Designing a minibinder against the tyrosine recombinase XerD

The target is the tyrosine recombinase XerD from Clostridium.

Target sequence: MQSNKTCPLVEQYLDYLLIIKNRSENTILEYRTDLLMFFSYIIKLRNINIVDINFEQVNLEFIKSITLQDMYSFISYCQKSLNASAGTRARKIVSIRQFWKYLKTKAHVIENNIAEELETPKLPKRIPKYLNLEESVRLLLE

Starting binder sequence: MIIDLPNFNEAAFERLDDELAERMEAGLSEASSSSDRDAVLDRYVDANMDLLDIRDAAQRLAQ

Modelled complex:
């Protein structure tokens, strides 16, 4: 079993989010999953024969080595290999962008936020309809 | 007993999730600065986290 607690910068970010956003732990864990999926993808890309993923290698040096092309490669993988929906892909993009923003603006451990340039995919245009909380809960229960 | 237990509607959740992404894309399309883009993304994160909390609550009520 991979240890999900061996990415200290990711865990620091998630602790920050938990405090600031005041959301359920399950909701914060969705963003954790996005980031760990991304790092797992990059680790496998760089070590084609890897059997077990060790997230201890996701340190500051590893993070600084990640390129914008790596980020787009991950999103393409989500679309083509995992058949992820547009909403799922958008959140994964945002998870990456917000993590790099945190590293620059709150943790101050990087000088350049390369994820600022990471674009979201174009989505089919629809007429938007905004729902309040009560309407949203009712919609999700059949 | 005549009380029906609700089921969780995955398709409705995916539709709401997609709508949040569409609103974010529209906001990014209109953004004219890095600060405007950051604000759009922050709003998306807040709305997405609200939606995920709602999903979690609905799943607990569903059987």

Every structure and every effect on binding described here is a computer prediction, not a measurement.

Q: Asp17, in the binder's first helix, rests against the target's Gly87. What does D17N do?

A: It is predicted to strengthen binding, so this variant becomes the incumbent, the design on which further replacements are made. Asn17 only grazes target Gly87 and Thr88, while the salt bridge to target Arg126 passes from binder Glu22 to Asp18. Removing a charge may help this acidic stretch settle against the target.

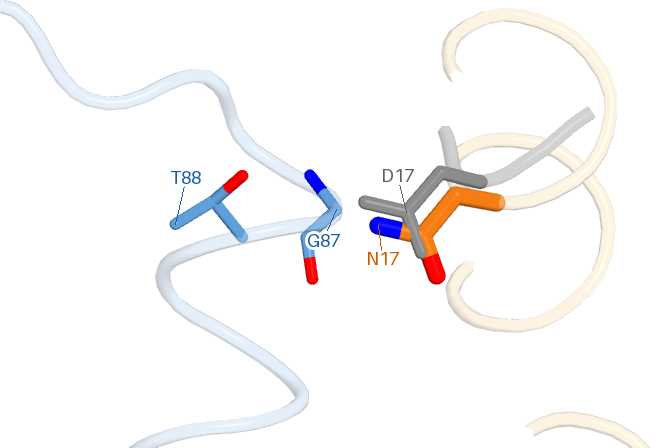
D17N beside target Gly87 and Thr88, with the old side chain in gray, the new one in orange and target residues in blue. The close-ups each come from a single predicted structure, whose polar contacts are dashed; the text goes by what most predictions agree on, which may be fewer bonds.

Q: Binder Glu19, also in the first helix, has no lasting contact with the target. How does the charge reversal E19R fare?

A: Predicted binding is essentially unchanged, and the incumbent stays. Arg19 merely brushes target Arg126, so the position probably lies too far out for its charge to matter much.

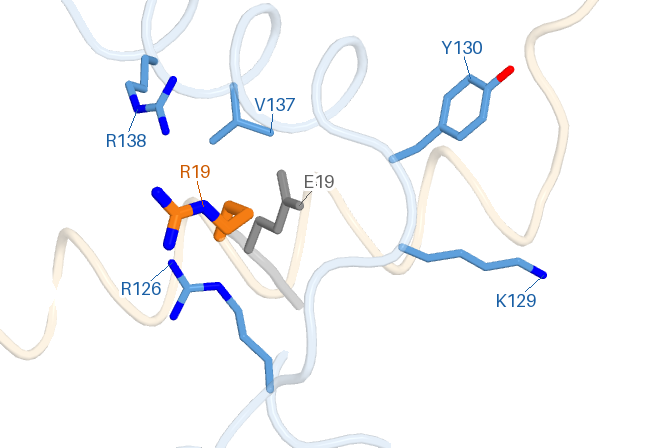
E19R with target Arg126, Lys129, Tyr130, Val137 and Arg138.

Q: Ala21 in the binder's first helix lies against target Leu123, and Val45 in its second lightly touches target Lys21, Tyr31, Val94 and Gln98. What follows from A21L with V45W?

A: Predicted binding is much weaker, and both are dropped. Leu21 meets target Gly87, and Trp45 presses against target Leu17, Lys21, Tyr31, Val94 and Gln98. The binder shifts, losing hydrogen bonds from its Asp18 to target Gly87 and from its Asp46 to target Arg23. The added bulk may push it out of place, though the effects of the two replacements cannot be separated.

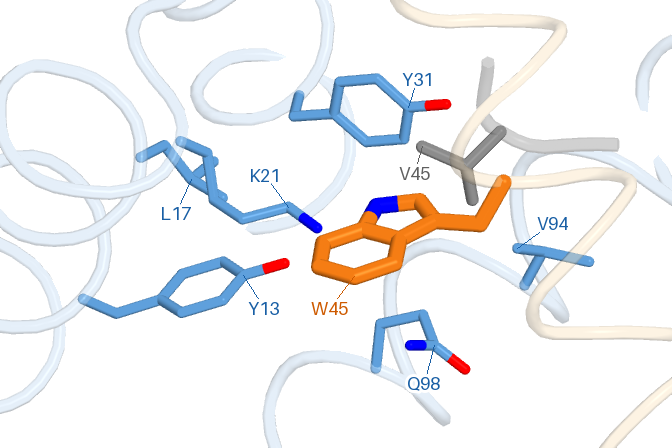
V45W among target Leu17, Lys21, Tyr31, Val94 and Gln98.

Q: Leu41, in the binder's second helix, just reaches target Val94, Arg97 and Gln98. What happens with L41Y?

A: Predicted binding is improved, and L41Y joins D17N in the incumbent. Tyr41 sits against target Val94 and Arg97, its longer ring apparently covering a surface that leucine only skims.

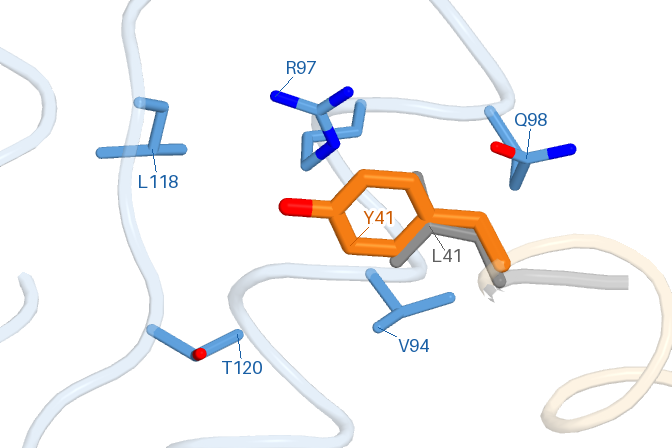
L41Y with target Val94, Arg97, Gln98, Leu118 and Thr120.

Q: Met49, midway along the binder's second helix, nestles among target Lys21, Arg23, Thr27, Ile28 and Tyr31. How does M49L compare?

A: This replacement is predicted to weaken binding and is not kept. Leu49 no longer reaches target Ile28, and binder Asp53 loses a hydrogen bond to target Ser24, although other contacts appear. Methionine's long, flexible chain probably fits where the shorter, branched leucine cannot.

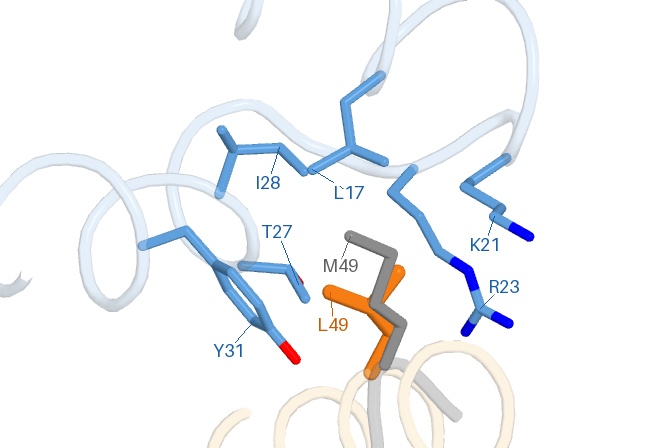
M49L among target Lys21, Arg23, Thr27, Ile28 and Tyr31.

Q: Binder Val45 and Met49 share a neighbour in target Tyr31, which the valine touches only lightly. What if V45F accompanies M49L?

A: The pair is predicted to be damaging, so the incumbent stands. Phe45 contacts target Leu17, Tyr31, Val94 and Gln98, but Leu49 retains only target Arg23 and Tyr31. Binder Asp46 also loses its backbone hydrogen bond to target Arg23. The ring's new contacts seem not to repay what is lost around it.

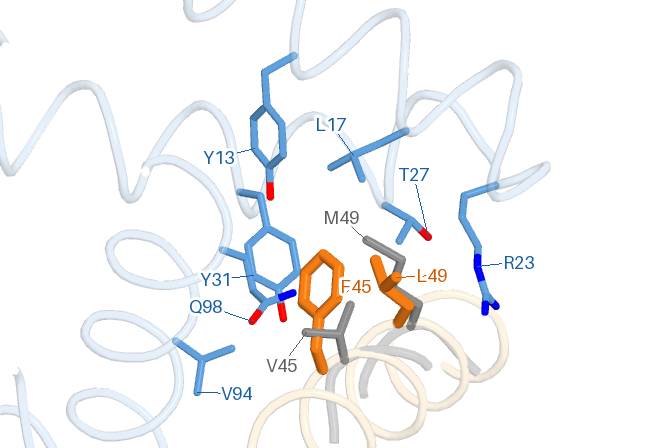
V45F and M49L with target Leu17, Arg23, Tyr31, Val94 and Gln98.

Q: What does V45F do alone, where the binder's valine skims target Lys21, Tyr31, Val94 and Gln98?

A: Predicted binding is reduced, and valine stays. Phe45 again lies against target Leu17, Tyr31, Val94 and Gln98, while binder Asp18 and Asp46 lose the same hydrogen bonds as in the tryptophan variant. This suggests that a large ring here disturbs the seating of both helices.

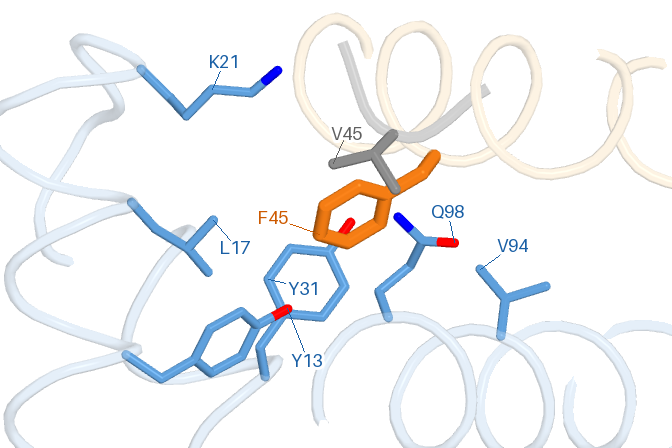
V45F among target Leu17, Lys21, Tyr31, Val94 and Gln98.

Q: In the binder's first helix, Leu20 grazes target Val137 and Glu25 leans on target Lys122. What comes of L20P with E25I?

A: The pair is predicted to be tolerated, with no clear gain, and is not carried forward. Pro20 makes no stable contact, Ile25 meets target Leu123, and binder Phe8 and Asn9 engage target Leu140. Proline usually strains a helix, so gains and costs may cancel.

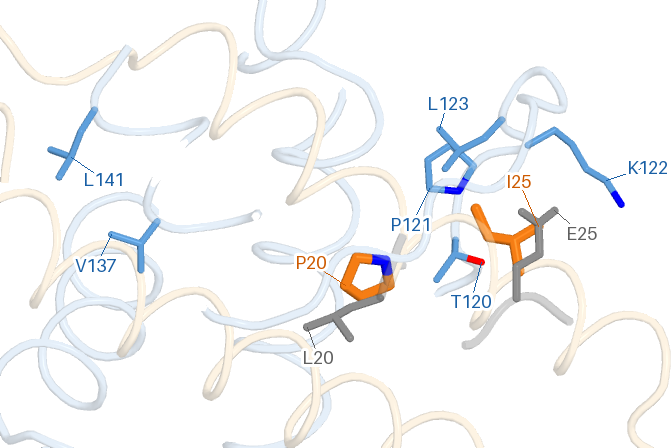
L20P and E25I with target Lys122, Leu123, Val137 and Leu141.

Q: Asp46, in the binder's second helix, forms a salt bridge with target Lys21 and a backbone hydrogen bond to target Arg23. What is the effect of D46N?

A: Predicted binding is weaker, and the variant is set aside. Asn46 preserves the backbone bond but offers target Lys21 only a neutral hydrogen bond. The missing charge pairing is the likely cost.

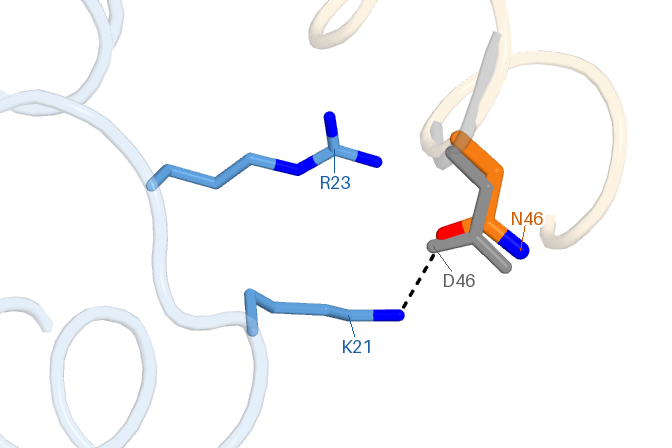
D46N beside target Lys21 and Arg23.

Q: On the same binder helix, Tyr44 lies against target Arg91 and Val94, and Asp56 hydrogen-bonds to target Asn26. How does Y44E with D56A fare?

A: It is predicted to be severely damaging and is discarded. The binder can no longer be placed reliably on the target, so no new contacts can be described. Trading a packed ring for a charge is a plausible cause, but alanine also cannot make the hydrogen bond, and either loss could matter.

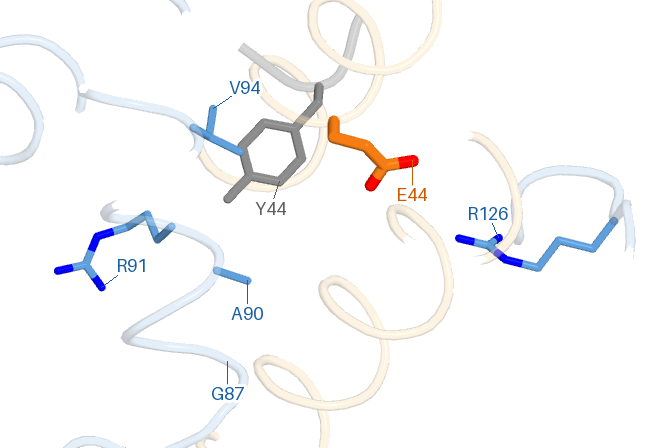
Y44E with target Gly87, Ala90, Arg91, Val94 and Arg126.

Q: Binder Asp18 hydrogen-bonds to the backbone of target Gly87 and pairs with target Arg126, while Ala47 in the second helix brushes target Leu140 and Leu141. What do D18N and A47H do together?

A: They are predicted to be advantageous, and both enter the incumbent. Asn18 keeps the hydrogen bond without the salt bridge, and His47 has no consistent partner. The binder shifts, bringing its loop residues Pro6, Phe8 and Asn9 onto target Leu140 and Leu141. That repositioning may explain the gain, which cannot be assigned to either replacement alone.

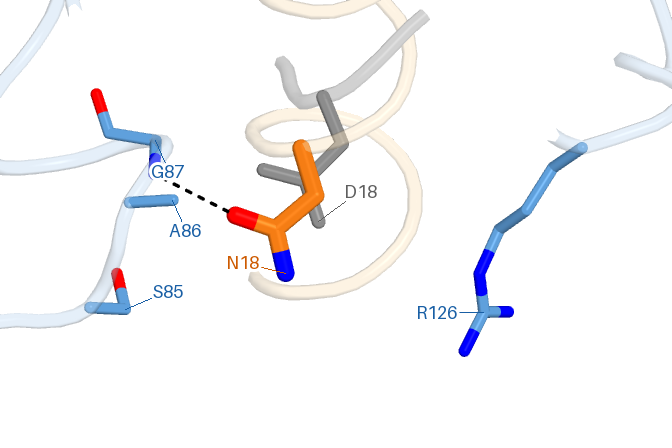
D18N with target Ser85, Ala86, Gly87 and Arg126.

Q: In this new incumbent, binder Val45 rests on target Gln98. How does V45F behave here?

A: It is predicted to weaken binding and is left out. Phe45 reaches target Leu17, Tyr31, Val94 and Gln98, but binder Glu14, Asn18 and Glu25 lose hydrogen bonds to target Ser85, Gly87 and Thr120, respectively. Although Glu25 finds a new partner, the ring again seems to unsettle the first helix.

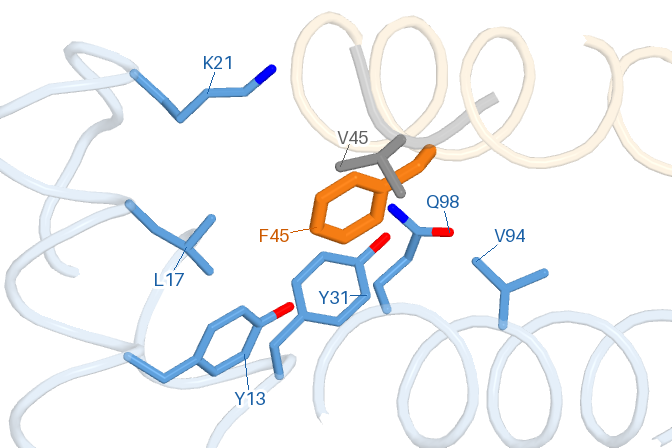
V45F with target Tyr13, Leu17, Tyr31, Val94 and Gln98.

Q: Leu52, in the binder's second helix, sits against target Thr27 and Glu30. What happens with L52D?

A: Predicted binding is sharply reduced, and leucine is retained. No dependable bound arrangement emerges. Aspartate probably both removes nonpolar contact and puts a repelling charge beside target Glu30.

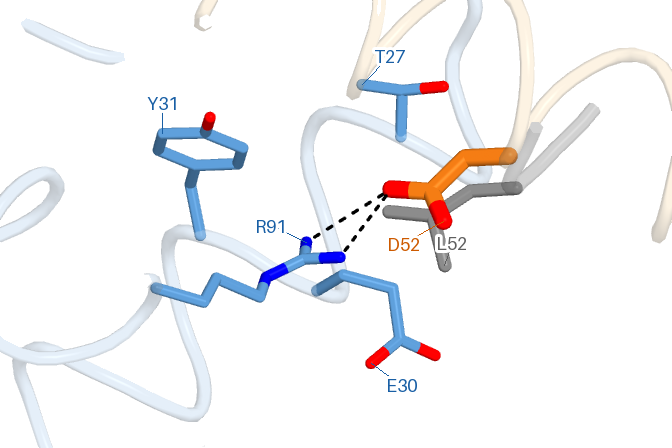
L52D with target Thr27, Glu30, Tyr31 and Arg91.

Q: Binder Met49 still contacts target Lys21, Arg23, Thr27, Ile28 and Tyr31. What does M49L do in the present incumbent?

A: Predicted binding is weaker, so methionine remains. Leu49 again misses target Ile28, and hydrogen bonds from binder Asp42 to target Gln98 and from binder Asp53 to target Ser24 disappear. The repetition supports the idea that this site needs methionine's reach.

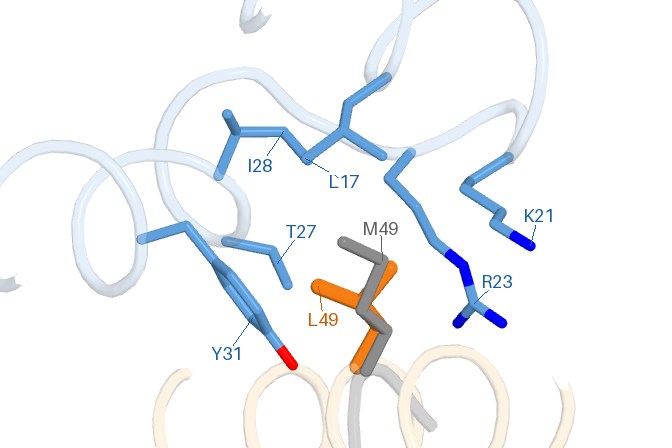
M49L with target Leu17, Lys21, Arg23, Thr27, Ile28 and Tyr31.

Q: Asp38, early in the binder's second helix, makes glancing contact with target Lys101. How does D38R turn out?

A: It is predicted to weaken binding greatly and is not adopted. Arg38 forms a salt bridge with target Glu116, yet binder Asn9 and Ala12 lose hold of target Leu140 and Leu139. A positive charge near target Lys101 may be unfavorable, but the local contacts do not explain so large a drop.

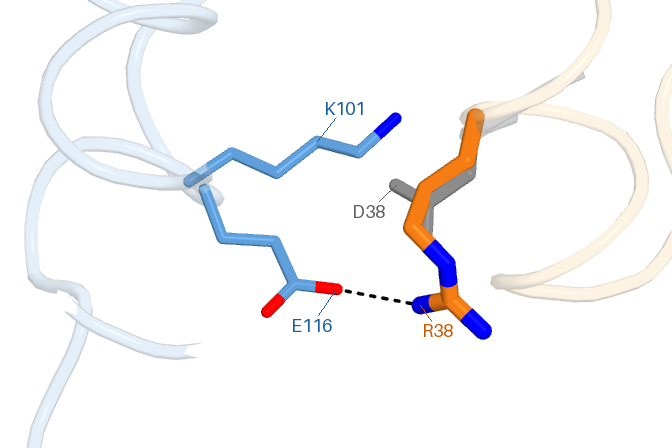
D38R with target Lys101 and Glu116.

Q: Pro6, in the binder's opening loop, lies on target Leu141. What does P6I change?

A: Predicted binding is about the same, and the incumbent is kept. Ile6 touches target Leu141 only faintly, suggesting that this contact contributes little.

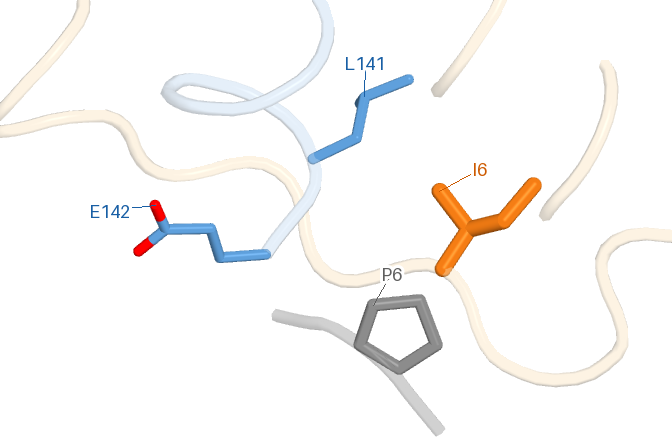
P6I beside target Leu141 and Glu142.

Q: Phe13, near the start of the binder's first helix, rests against target Leu140. What is the result of F13Y?

A: Predicted binding is stronger, and this variant becomes the incumbent. Tyr13 hydrogen-bonds to target Arg91, and binder Asn17 gains a bond to the backbone of target Gly87. These polar links appear to outweigh the loop contacts lost at binder Pro6 and Asn9.

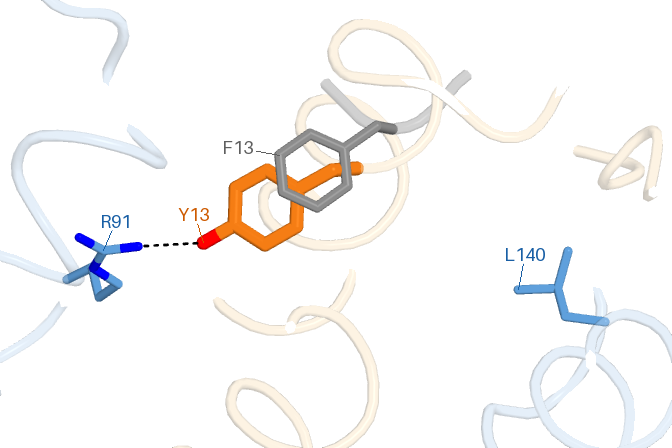
F13Y with target Arg91 and Leu140.

Q: In the binder's first helix, Glu19 has no regular target partner and Glu22 lies against target Leu123. What about E19F with E22Y?

A: Predicted binding is effectively unchanged, so neither is kept. Phe19 finds no partner either, while Tyr22 stays on target Leu123 and adds a hydrogen bond to the backbone of target Pro124. That bond may do little more than replace one to water.

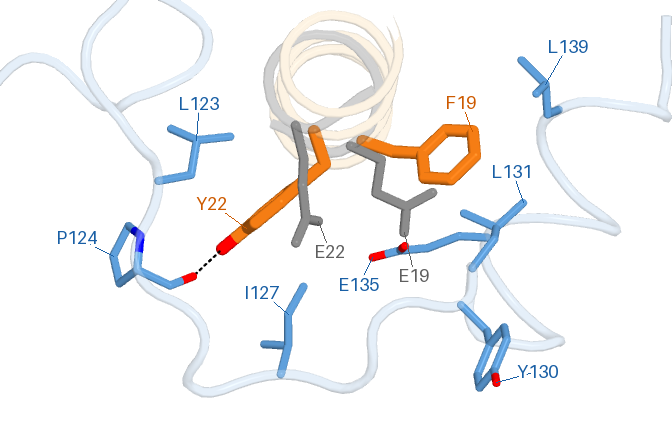
E19F and E22Y with target Leu123, Pro124, Ile127 and Tyr130.

The best design overall carries F13Y, D17N, D18N, L41Y and A47H. Its predicted binding is far stronger than that of the starting binder, and its interface is modelled with confidence.

Final binder sequence: MIIDLPNFNEAAYERLNNELAERMEAGLSEASSSSDRDAVYDRYVDHNMDLLDIRDAAQRLAQ

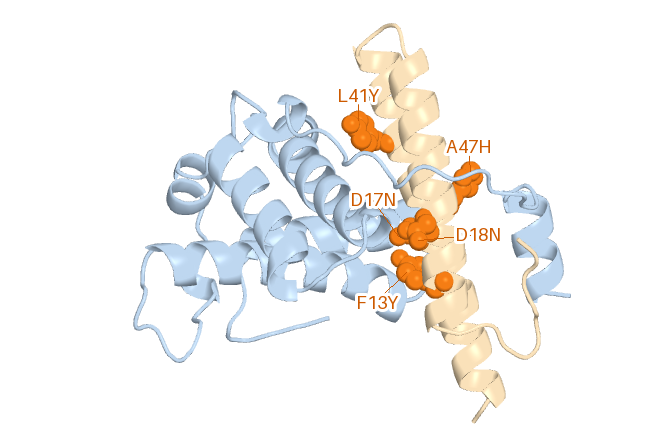
The whole final complex, with the target in pale blue, the binder in pale orange and the side chains that differ from the start as orange spheres.

The predictions favor a binder whose second helix carries much of the interface. They prefer tyrosine at binder position 41 against target Val94 and Arg97, compact valine at 45, a negative charge at 46 for target Lys21, long and flexible methionine at 49 reaching target Ile28, and nonpolar leucine at 52. Binder Tyr44 and Asp56 appear worth keeping, although they are tested only together. Binder Asp42, Asn48, Asp50, Asp53 and Arg55 add modelled hydrogen bonds and salt bridges whose importance is untested.

On the binder's first helix, the predictions favor neutral hydrogen-bonding side chains: Tyr13 for target Arg91, and Asn17 and Asn18 for the backbone of target Gly87, with Asn18 supported only in combination with His47. The replacements tried at binder positions 6, 19, 20, 22 and 25 make little net difference. The predictions argue against large rings at 45, leucine at 49, loss of the charge at 46, aspartate at 52 and arginine at 38. Against this target, extra contacts at one position are a poor guide to predicted binding unless the rest of the interface is checked too.